Scientist: The target is subunit IIA of a PTS sugar transporter from Desulfomicrobiaceae, possibly a single domain, and the design is a 66-residue minibinder.

Target: MQFSEFLHPSHVLPELSARTKTEVLAELVRPVIPLFPSVSPEAVVQILLERERLGSTAIGDGIAIPHGNVDGLDHIAVVVGRSTQGVEFDSVDHKPVHIITLVLAPAGGAGMHLKVLASLARLLRDVNFRQSFLSAPPSQLFELMTSYPLA

Starting binder: MEEELKKLLEEIFKPFDPEYEEYAEFVLEEWKEKGKLDKLLDVIKKLKKKYSNPYQIFFELVINAD

In silico complex, binder last:
């Protein structure tokens, strides 16, 4: 899968300022607000938080993949954030997360986003990718996300 | 047996996500495409013992299909 179909360069946030789950979800939603002008950013964050309350999307190894369905989207939107300092995201291992990738899908999309979630999980679980992504200059992060070969 | 695996997967996600049927079907098809459907039950059992978070189980199932 090529993430260039789903990821815009302006949707890569090279250094998140948030320290908590609610703050980081708000920060990640900000770039995609123009895609759903009829839904407030706060409403989108609440959709994401409700899903997080049922079970954290922090999947270990410093990674979280928050996701949700939003009315008004006509395509899947992906936002990728890096945090050097770490974000408290209720991970089972009690460690902060450093790579957070938000996936927003159209309401009623019949699970189309599951392929995107699966591809992200596979990419982010690759130790070499994580090390490259966490150490790269901000200007290289989009290319790393969209060009990384998965064996 | 495939229907039994689907119901087992649905039970994992049902309390946590209204799209539980889609999560279950996605996992089932991934394992079937890889020719590993006969191993799926054992992996589900192992992951349920290790994790209580259904999203963690989903992501591990996707990774382990490879």
């Amino acid at each position: 899968m090529q993430f260039s179909e789903f990821l815009h360069p302006s949707h890569v946030l090279p250094e998140l300022s948030a320290r908590t789950k609610t703050e980081v979800l708000a920060e990640l939603v900000r770039p995609v607000i123009p895609l759903f002008p009829s839904v407030s950013p706060e409403a989108v964050v609440q959709i994401l938080l409700e899903r997080e309350r049922l079970g954290s999307t922090a999947i270990g190894d410093g990674i979280a993949i928050p996701h949700g369905n939003v009315d008004g989207l006509d395509h899947i939107a992906v936002v990728v954030g890096r945090s050097t300092q770490g974000v408290e995201f209720d991970s089972v291992d009690h460690k902060p997360v450093h790579i957070i990738t938000l996936v927003l899908a159209p309401a009623g999309g019949a699970g189309m986003h599951l392929k995107v979630l699966a591809s992200l999980a596979r990419l982010l679980r690759d130790v070499n990718f994580r090390q490259s992504f966490l150490s790269a200059p901000p200007s290289q992060l989009f290319e790393l996300m969209t060009s990384y070969p998965l064996a | 047996m495939e229907e039994e695996l689907k119901k087992l997967l649905e039970e994992i996600f049902k309390p946590f996500d209204p799209e539980y049927e889609e999560y279950a079907e996605f996992v089932l098809e991934e394992w079937k495409e890889k020719g590993k459907l006969d191993k799926l039950l054992d992996v589900i059992k192992k992951l349920k013992k290790k994790y209580s978070n259904p999203y963690q189980i989903f992501f591990e199932l996707v990774i382990n299909a490879d």

What is the site like?

Colleague: One target helix presents L114, L117, A118 and A121 beside R122 and R125. The site also includes R51 and L54, strand residues H67 and N69, and loop residues G55 to I59. All structures and changes in binding are computed predictions, unconfirmed by measurement. Edited residues are the binder's, and those they touch are the target's.

Scientist: The first candidate is F16V+F58Y. F16 rests on L54, and F58 grazes L114 and L117. What happens?

Colleague: The predicted effect is neutral, so the start remains the current lead. V16 touches L54 and G55, and Y58 hydrogen-bonds to the L114 backbone, but losses at binder Y55 and F59 may offset that.

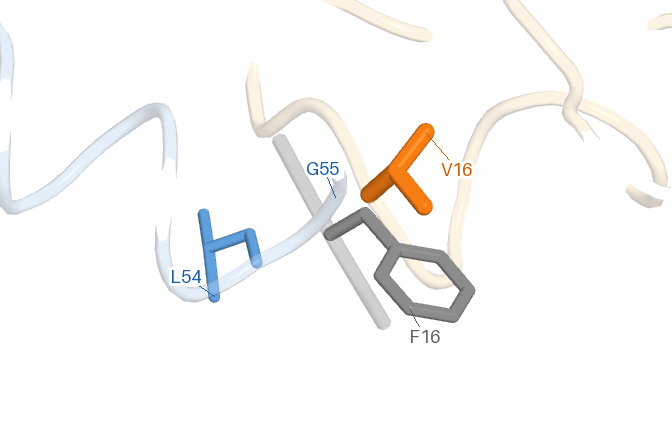
F16V near target L54 and G55, with the old side chain gray, the new one orange and target residues blue. In every panel, a dashed line is a polar contact in that particular model; the description keeps to bonds found in a majority of the models.

Scientist: And D17K+D66N? These aspartates form salt bridges with R51 and R122, respectively.

Colleague: The predicted effect is strongly positive, making this the current lead. K17 has no steady contact, N66 lies against R122, and binder Y55 gains a hydrogen bond to R51. Both salt bridges seem dispensable, though the contacts don't explain so large a gain.

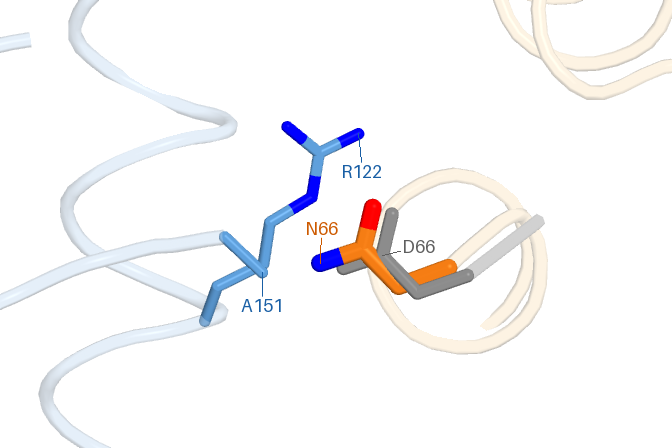
D66N with target R122 and A151.

Scientist: Next is Y23E+V62H. Y23 hydrogen-bonds to R51 and touches L114; V62 sits on A118, its backbone bonding to R122.

Colleague: The predicted effect is strongly negative, and no reliable binding arrangement emerges. A charge beside L114, or a bulky polar ring against A118, probably suits this nonpolar surface poorly.

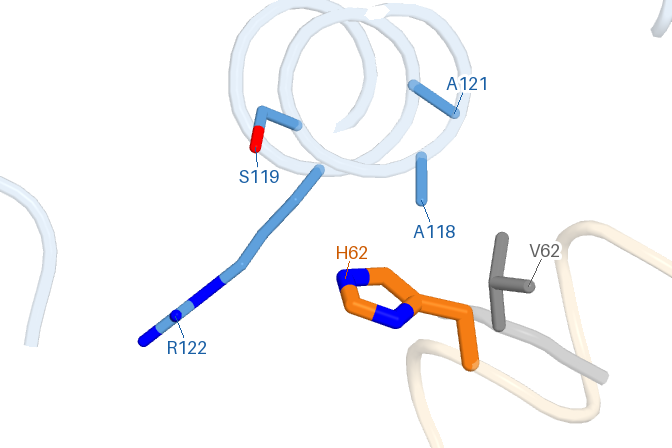
V62H with target A118, A121 and R122.

Scientist: What about N53Q+F59D? N53 touches G55 and bonds to the S56 backbone, while F59 nestles among target I59, I65, L117 and A121.

Colleague: Its predicted effect is sharply negative, with the binder's placement uncertain. Burying aspartate in a hydrophobic pocket is the likely cost, although N53Q may contribute.

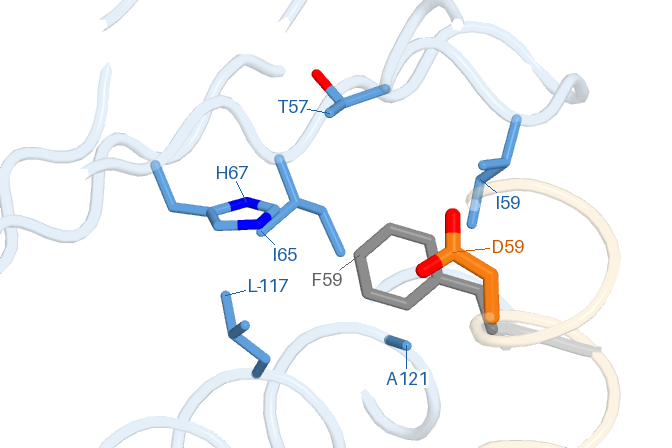
F59D, laid onto the earlier design's pose, with target I59, I65, L117 and A121.

Scientist: In P15N+E19Q+P54M, both prolines skim L54, and E19 pairs with R51 and hydrogen-bonds to N69. How does it fare?

Colleague: The predicted effect is heavily negative. Q19 hydrogen-bonds to both partners but cannot form the salt bridge. M54 meets L54, while binder F16 leaves it. Losing the charge or the prolines' rigidity could be responsible.

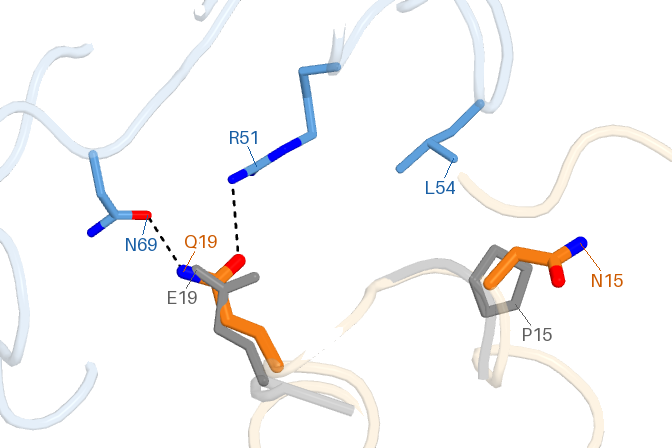
E19Q and P15N with target R51, L54 and N69.

Scientist: Then F26R+N66L? F26 covers L114, K115 and A118, and N66 leans on R122.

Colleague: A large negative effect is predicted, without a dependable pose. Arginine would replace a hydrophobic ring with positive charge near K115, a plausible mismatch, but N66L could also matter.

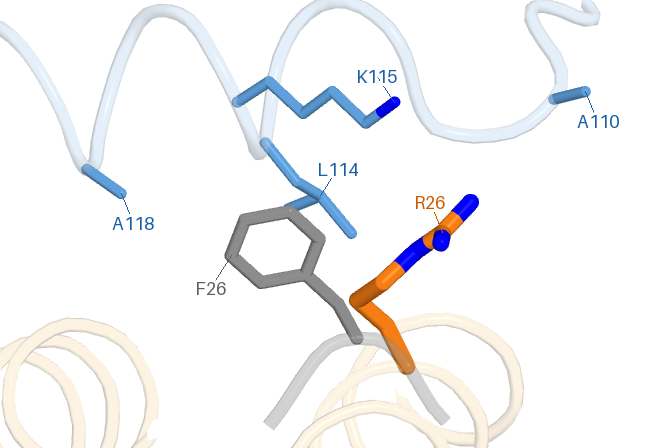
F26R with target L114, K115 and A118.

Scientist: Consider E22D+N53D. E22 brushes A110, G111, H113 and L114, and N53 holds the S56 backbone.

Colleague: The predicted effect is strongly negative. D22 only grazes L114, and D53 loses the hydrogen bond. Aspartate lacks asparagine's amide donor, which may explain it.

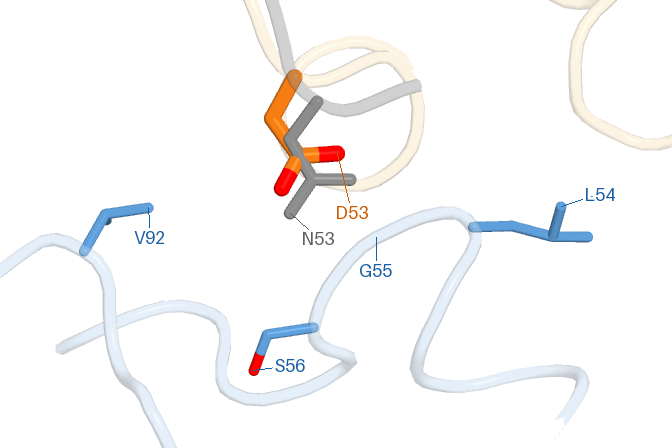
N53D with target G55, S56 and V92.

Scientist: And E22V+N53W, replacing the same light contacts and backbone bond?

Colleague: Here the predicted effect is negative. V22 stays peripheral, and W53 lies on S56 and V92, while binder Y51 loses V92. Bulk seems a poor substitute for the hydrogen bond.

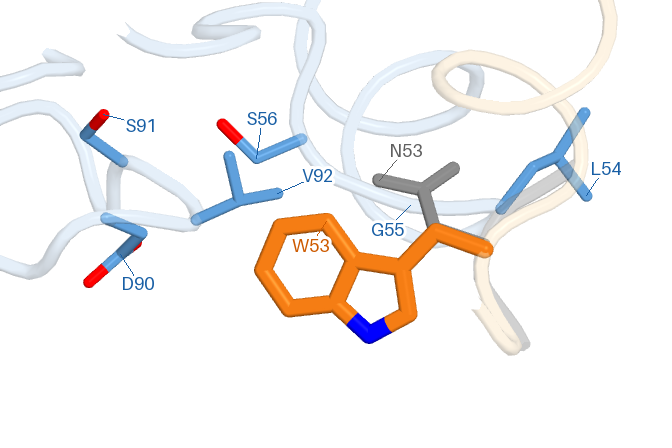
N53W with target G55, S56 and V92.

Scientist: What of E22D+Y55F? E22 is at the fringe; Y55 bonds to R51 and contacts G55, T57 and H67.

Colleague: The predicted effect is neutral, and the current lead stands. D22 remains marginal, and F55 touches all four partners, suggesting the ring matters more than the hydroxyl. It also points to N53D as the trouble in E22D+N53D.

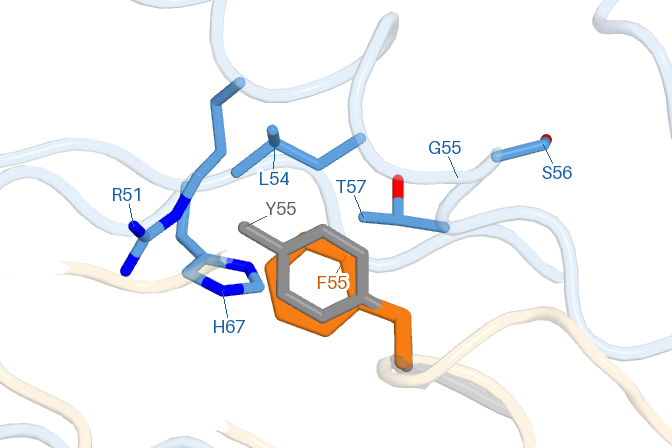
Y55F with target R51, G55, T57 and H67.

Scientist: E22R+E60F changes that fringe residue and E60, which forms a salt bridge with R125.

Colleague: The predicted effect is negligible, so neither edit is kept. R22 reaches A110, and F60 finds no stable partner. This salt bridge appears optional.

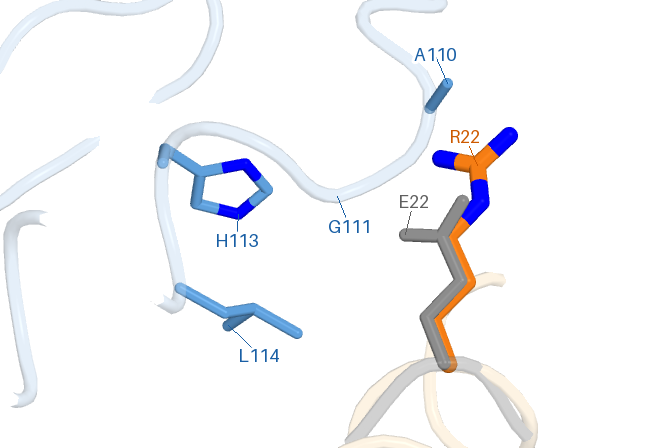
E22R with target A110, G111, H113 and L114.

Scientist: How about F16Y+F26L+N66S? F16 meets L54, F26 spans L114, K115 and A118, and N66 meets R122.

Colleague: The predicted effect is markedly negative. Y16 keeps L54, but L26 loses A118 and S66 hardly reaches R122. The smaller side chains probably cover the helix less well.

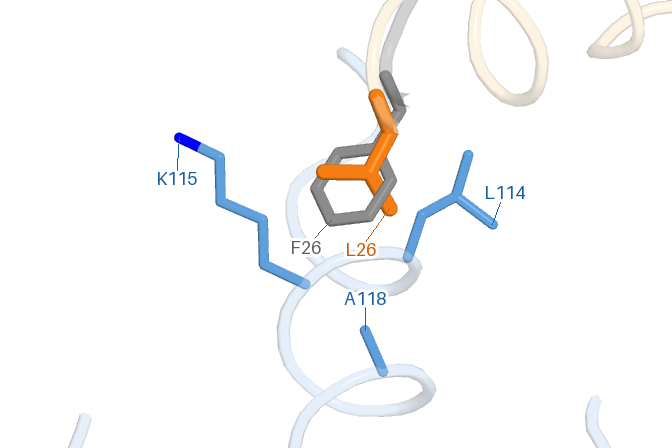
F26L with target L114, K115 and A118.

Scientist: And P15Q+N66Y, where P15 grazes L54 and N66 rests on R122?

Colleague: A strongly negative effect is predicted. Q15 makes no lasting contact, Y66 touches A118 and R122, and the binder shifts. Its E19 loses R51, its F26 loses A118, and its K34 nears the like-charged R122. Tyrosine's bulk may force the shift, or the proline's loss may.

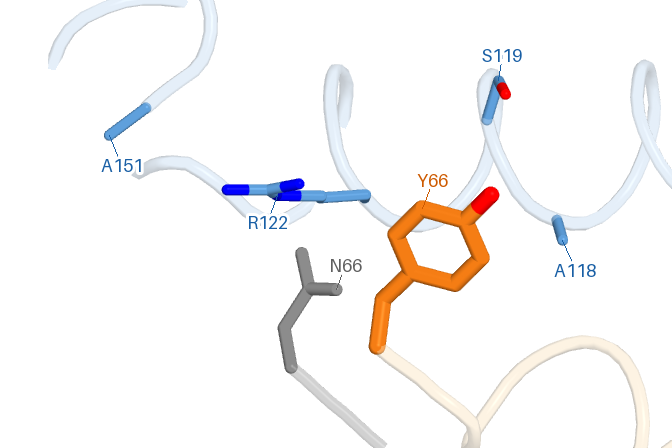
N66Y with target A118, S119 and R122.

Scientist: Next comes F16N+E30D. F16 lies on L54, and E30 pairs with R122.

Colleague: Its predicted effect is steeply negative. N16 loses L54, D30 scarcely reaches R122, and binder E19 and Y23 release R51. A polar residue facing leucine and a shortened acid could each contribute.

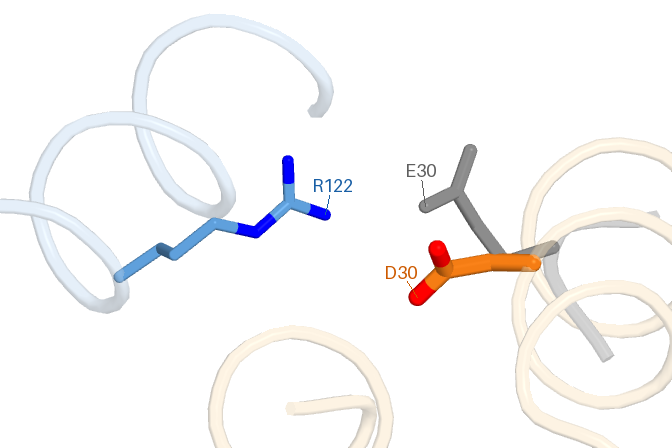
E30D with target R122.

Scientist: What about E22D+Y23W+Y55F? E22 is peripheral, Y23 touches L114, Y55 contacts G55, T57 and H67, and both tyrosines bond to R51.

Colleague: The predicted effect is positive, and this becomes the current lead. W23 spreads across H67, L114 and L117, F55 contacts T57, I65 and H67, and D22 stays marginal. Binder E19 loses its salt bridge. Since E22D+Y55F alone is neutral, Y23W makes the difference, probably by burying more nonpolar surface.

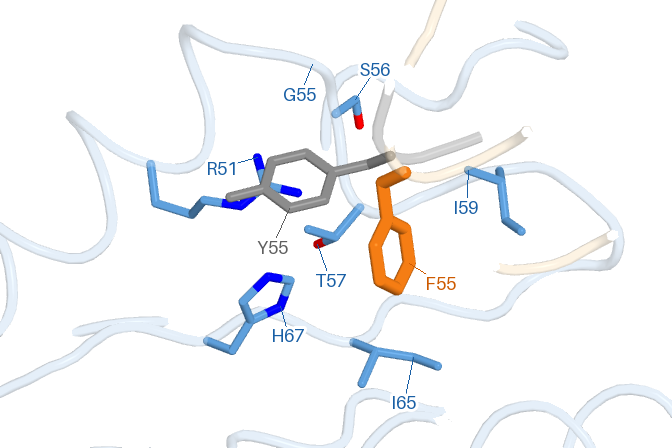
Y55F with target T57, I65 and H67.

Scientist: Then F16L+K34N? F16 now contacts R51 and L54, while K34 has no steady partner.

Colleague: A positive effect is predicted, so both edits join the current lead. L16 only brushes L54, and N34 stays free, but binder E19 regains R51 and binder F55 settles against R51 and L54. Leucine may leave them room, or removing lysine may ease repulsion from the target's arginines.

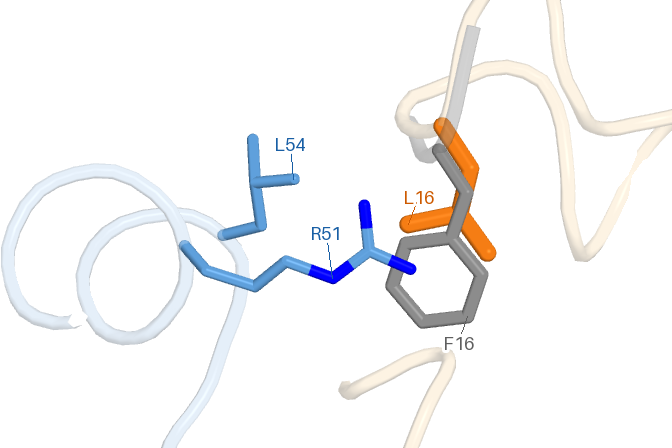
F16L with target R51 and L54.

Scientist: And F26Y+V62L? F26 covers L114, K115 and A118; V62 touches A118 and bonds through its backbone to R122.

Colleague: The predicted effect is strongly negative. Y26 keeps its contacts and L62 keeps A118, but the backbone bond goes, and binder I63 and N66 lose R122. The added bulk may hold the helices apart.

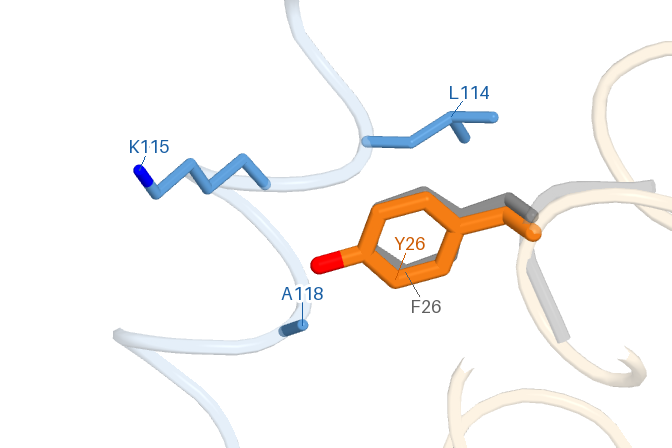
F26Y with target L114, K115 and A118.

Scientist: E19I+F26M replaces R51's salt-bridge partner and that same ring. What follows?

Colleague: A large negative predicted effect. I19 touches R51 and L54, its backbone bonding to N69, while M26 retains only L114. Binder Y20 gains contacts, but binder W23 and F55 lose some. The missing charge and ring probably both count.

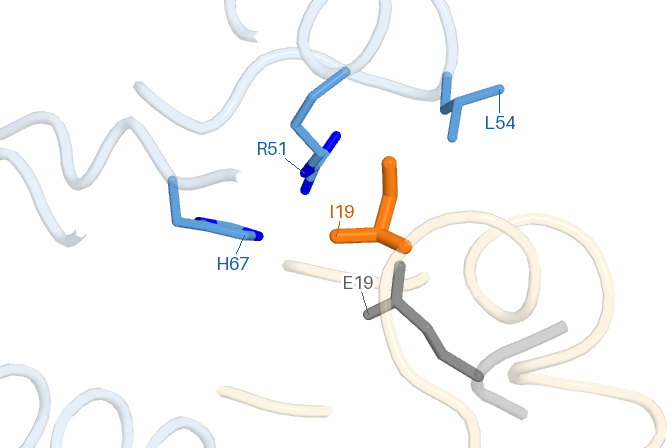
E19I, with the old binder laid onto the new pose, beside target R51, L54 and H67.

Scientist: What about L16V+E30D+A65Q? L16 skims L54, E30 pairs with R122, and A65 grazes R122.

Colleague: The predicted effect is negative. V16 and Q65 make only light contacts, D30 keeps the salt bridge, and binder N66 loses R122. These changes offer no clear explanation.

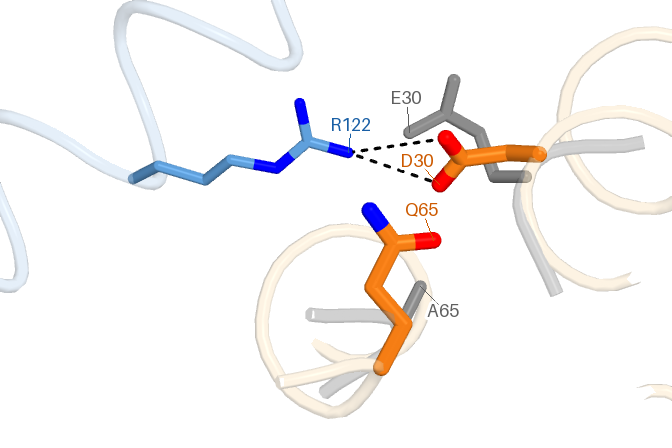
E30D and A65Q with target R122.

Scientist: Which design is best overall?

Colleague: The one carrying F16L+D17K+E22D+Y23W+K34N+Y55F+D66N. Its modelled interface is confident, and the predicted effect relative to the start is strongly positive.

Final binder: MEEELKKLLEEIFKPLKPEYEDWAEFVLEEWKENGKLDKLLDVIKKLKKKYSNPFQIFFELVINAN

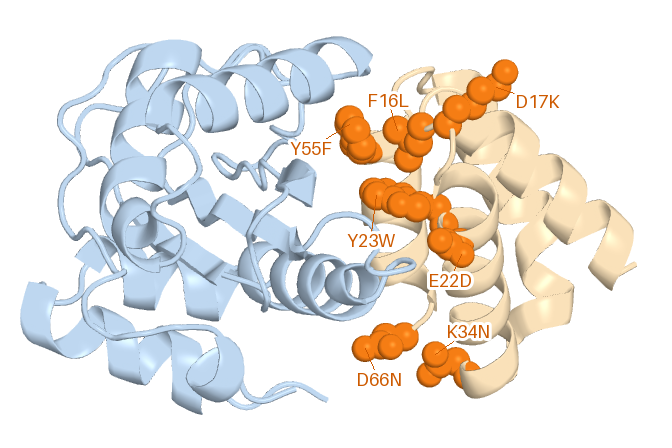
The final complex, with the target pale blue, the binder pale orange and side chains differing from the start as orange spheres.

Scientist: So what does this target want?

Colleague: The predictions favor an aromatic core on the binder: W23 over target H67, L114 and L117, F26 along L114, K115 and A118, F55 against T57 and H67, and F59 among target I59, I65, L117 and A121. Compact V62 fits against A118.

Around that core they favor binder E19 for target R51, E30 for R122, N53 for the S56 backbone, a neutral, modestly sized N66, and a nonpolar residue such as leucine at 16. Binder position 22 looks tolerant, and the salt bridges from 17, 60 and 66 look dispensable.

They disfavor charges in the core, replacing binder F26, enlarging V62 and removing the binder's prolines near target L54, though each warning comes from combined edits.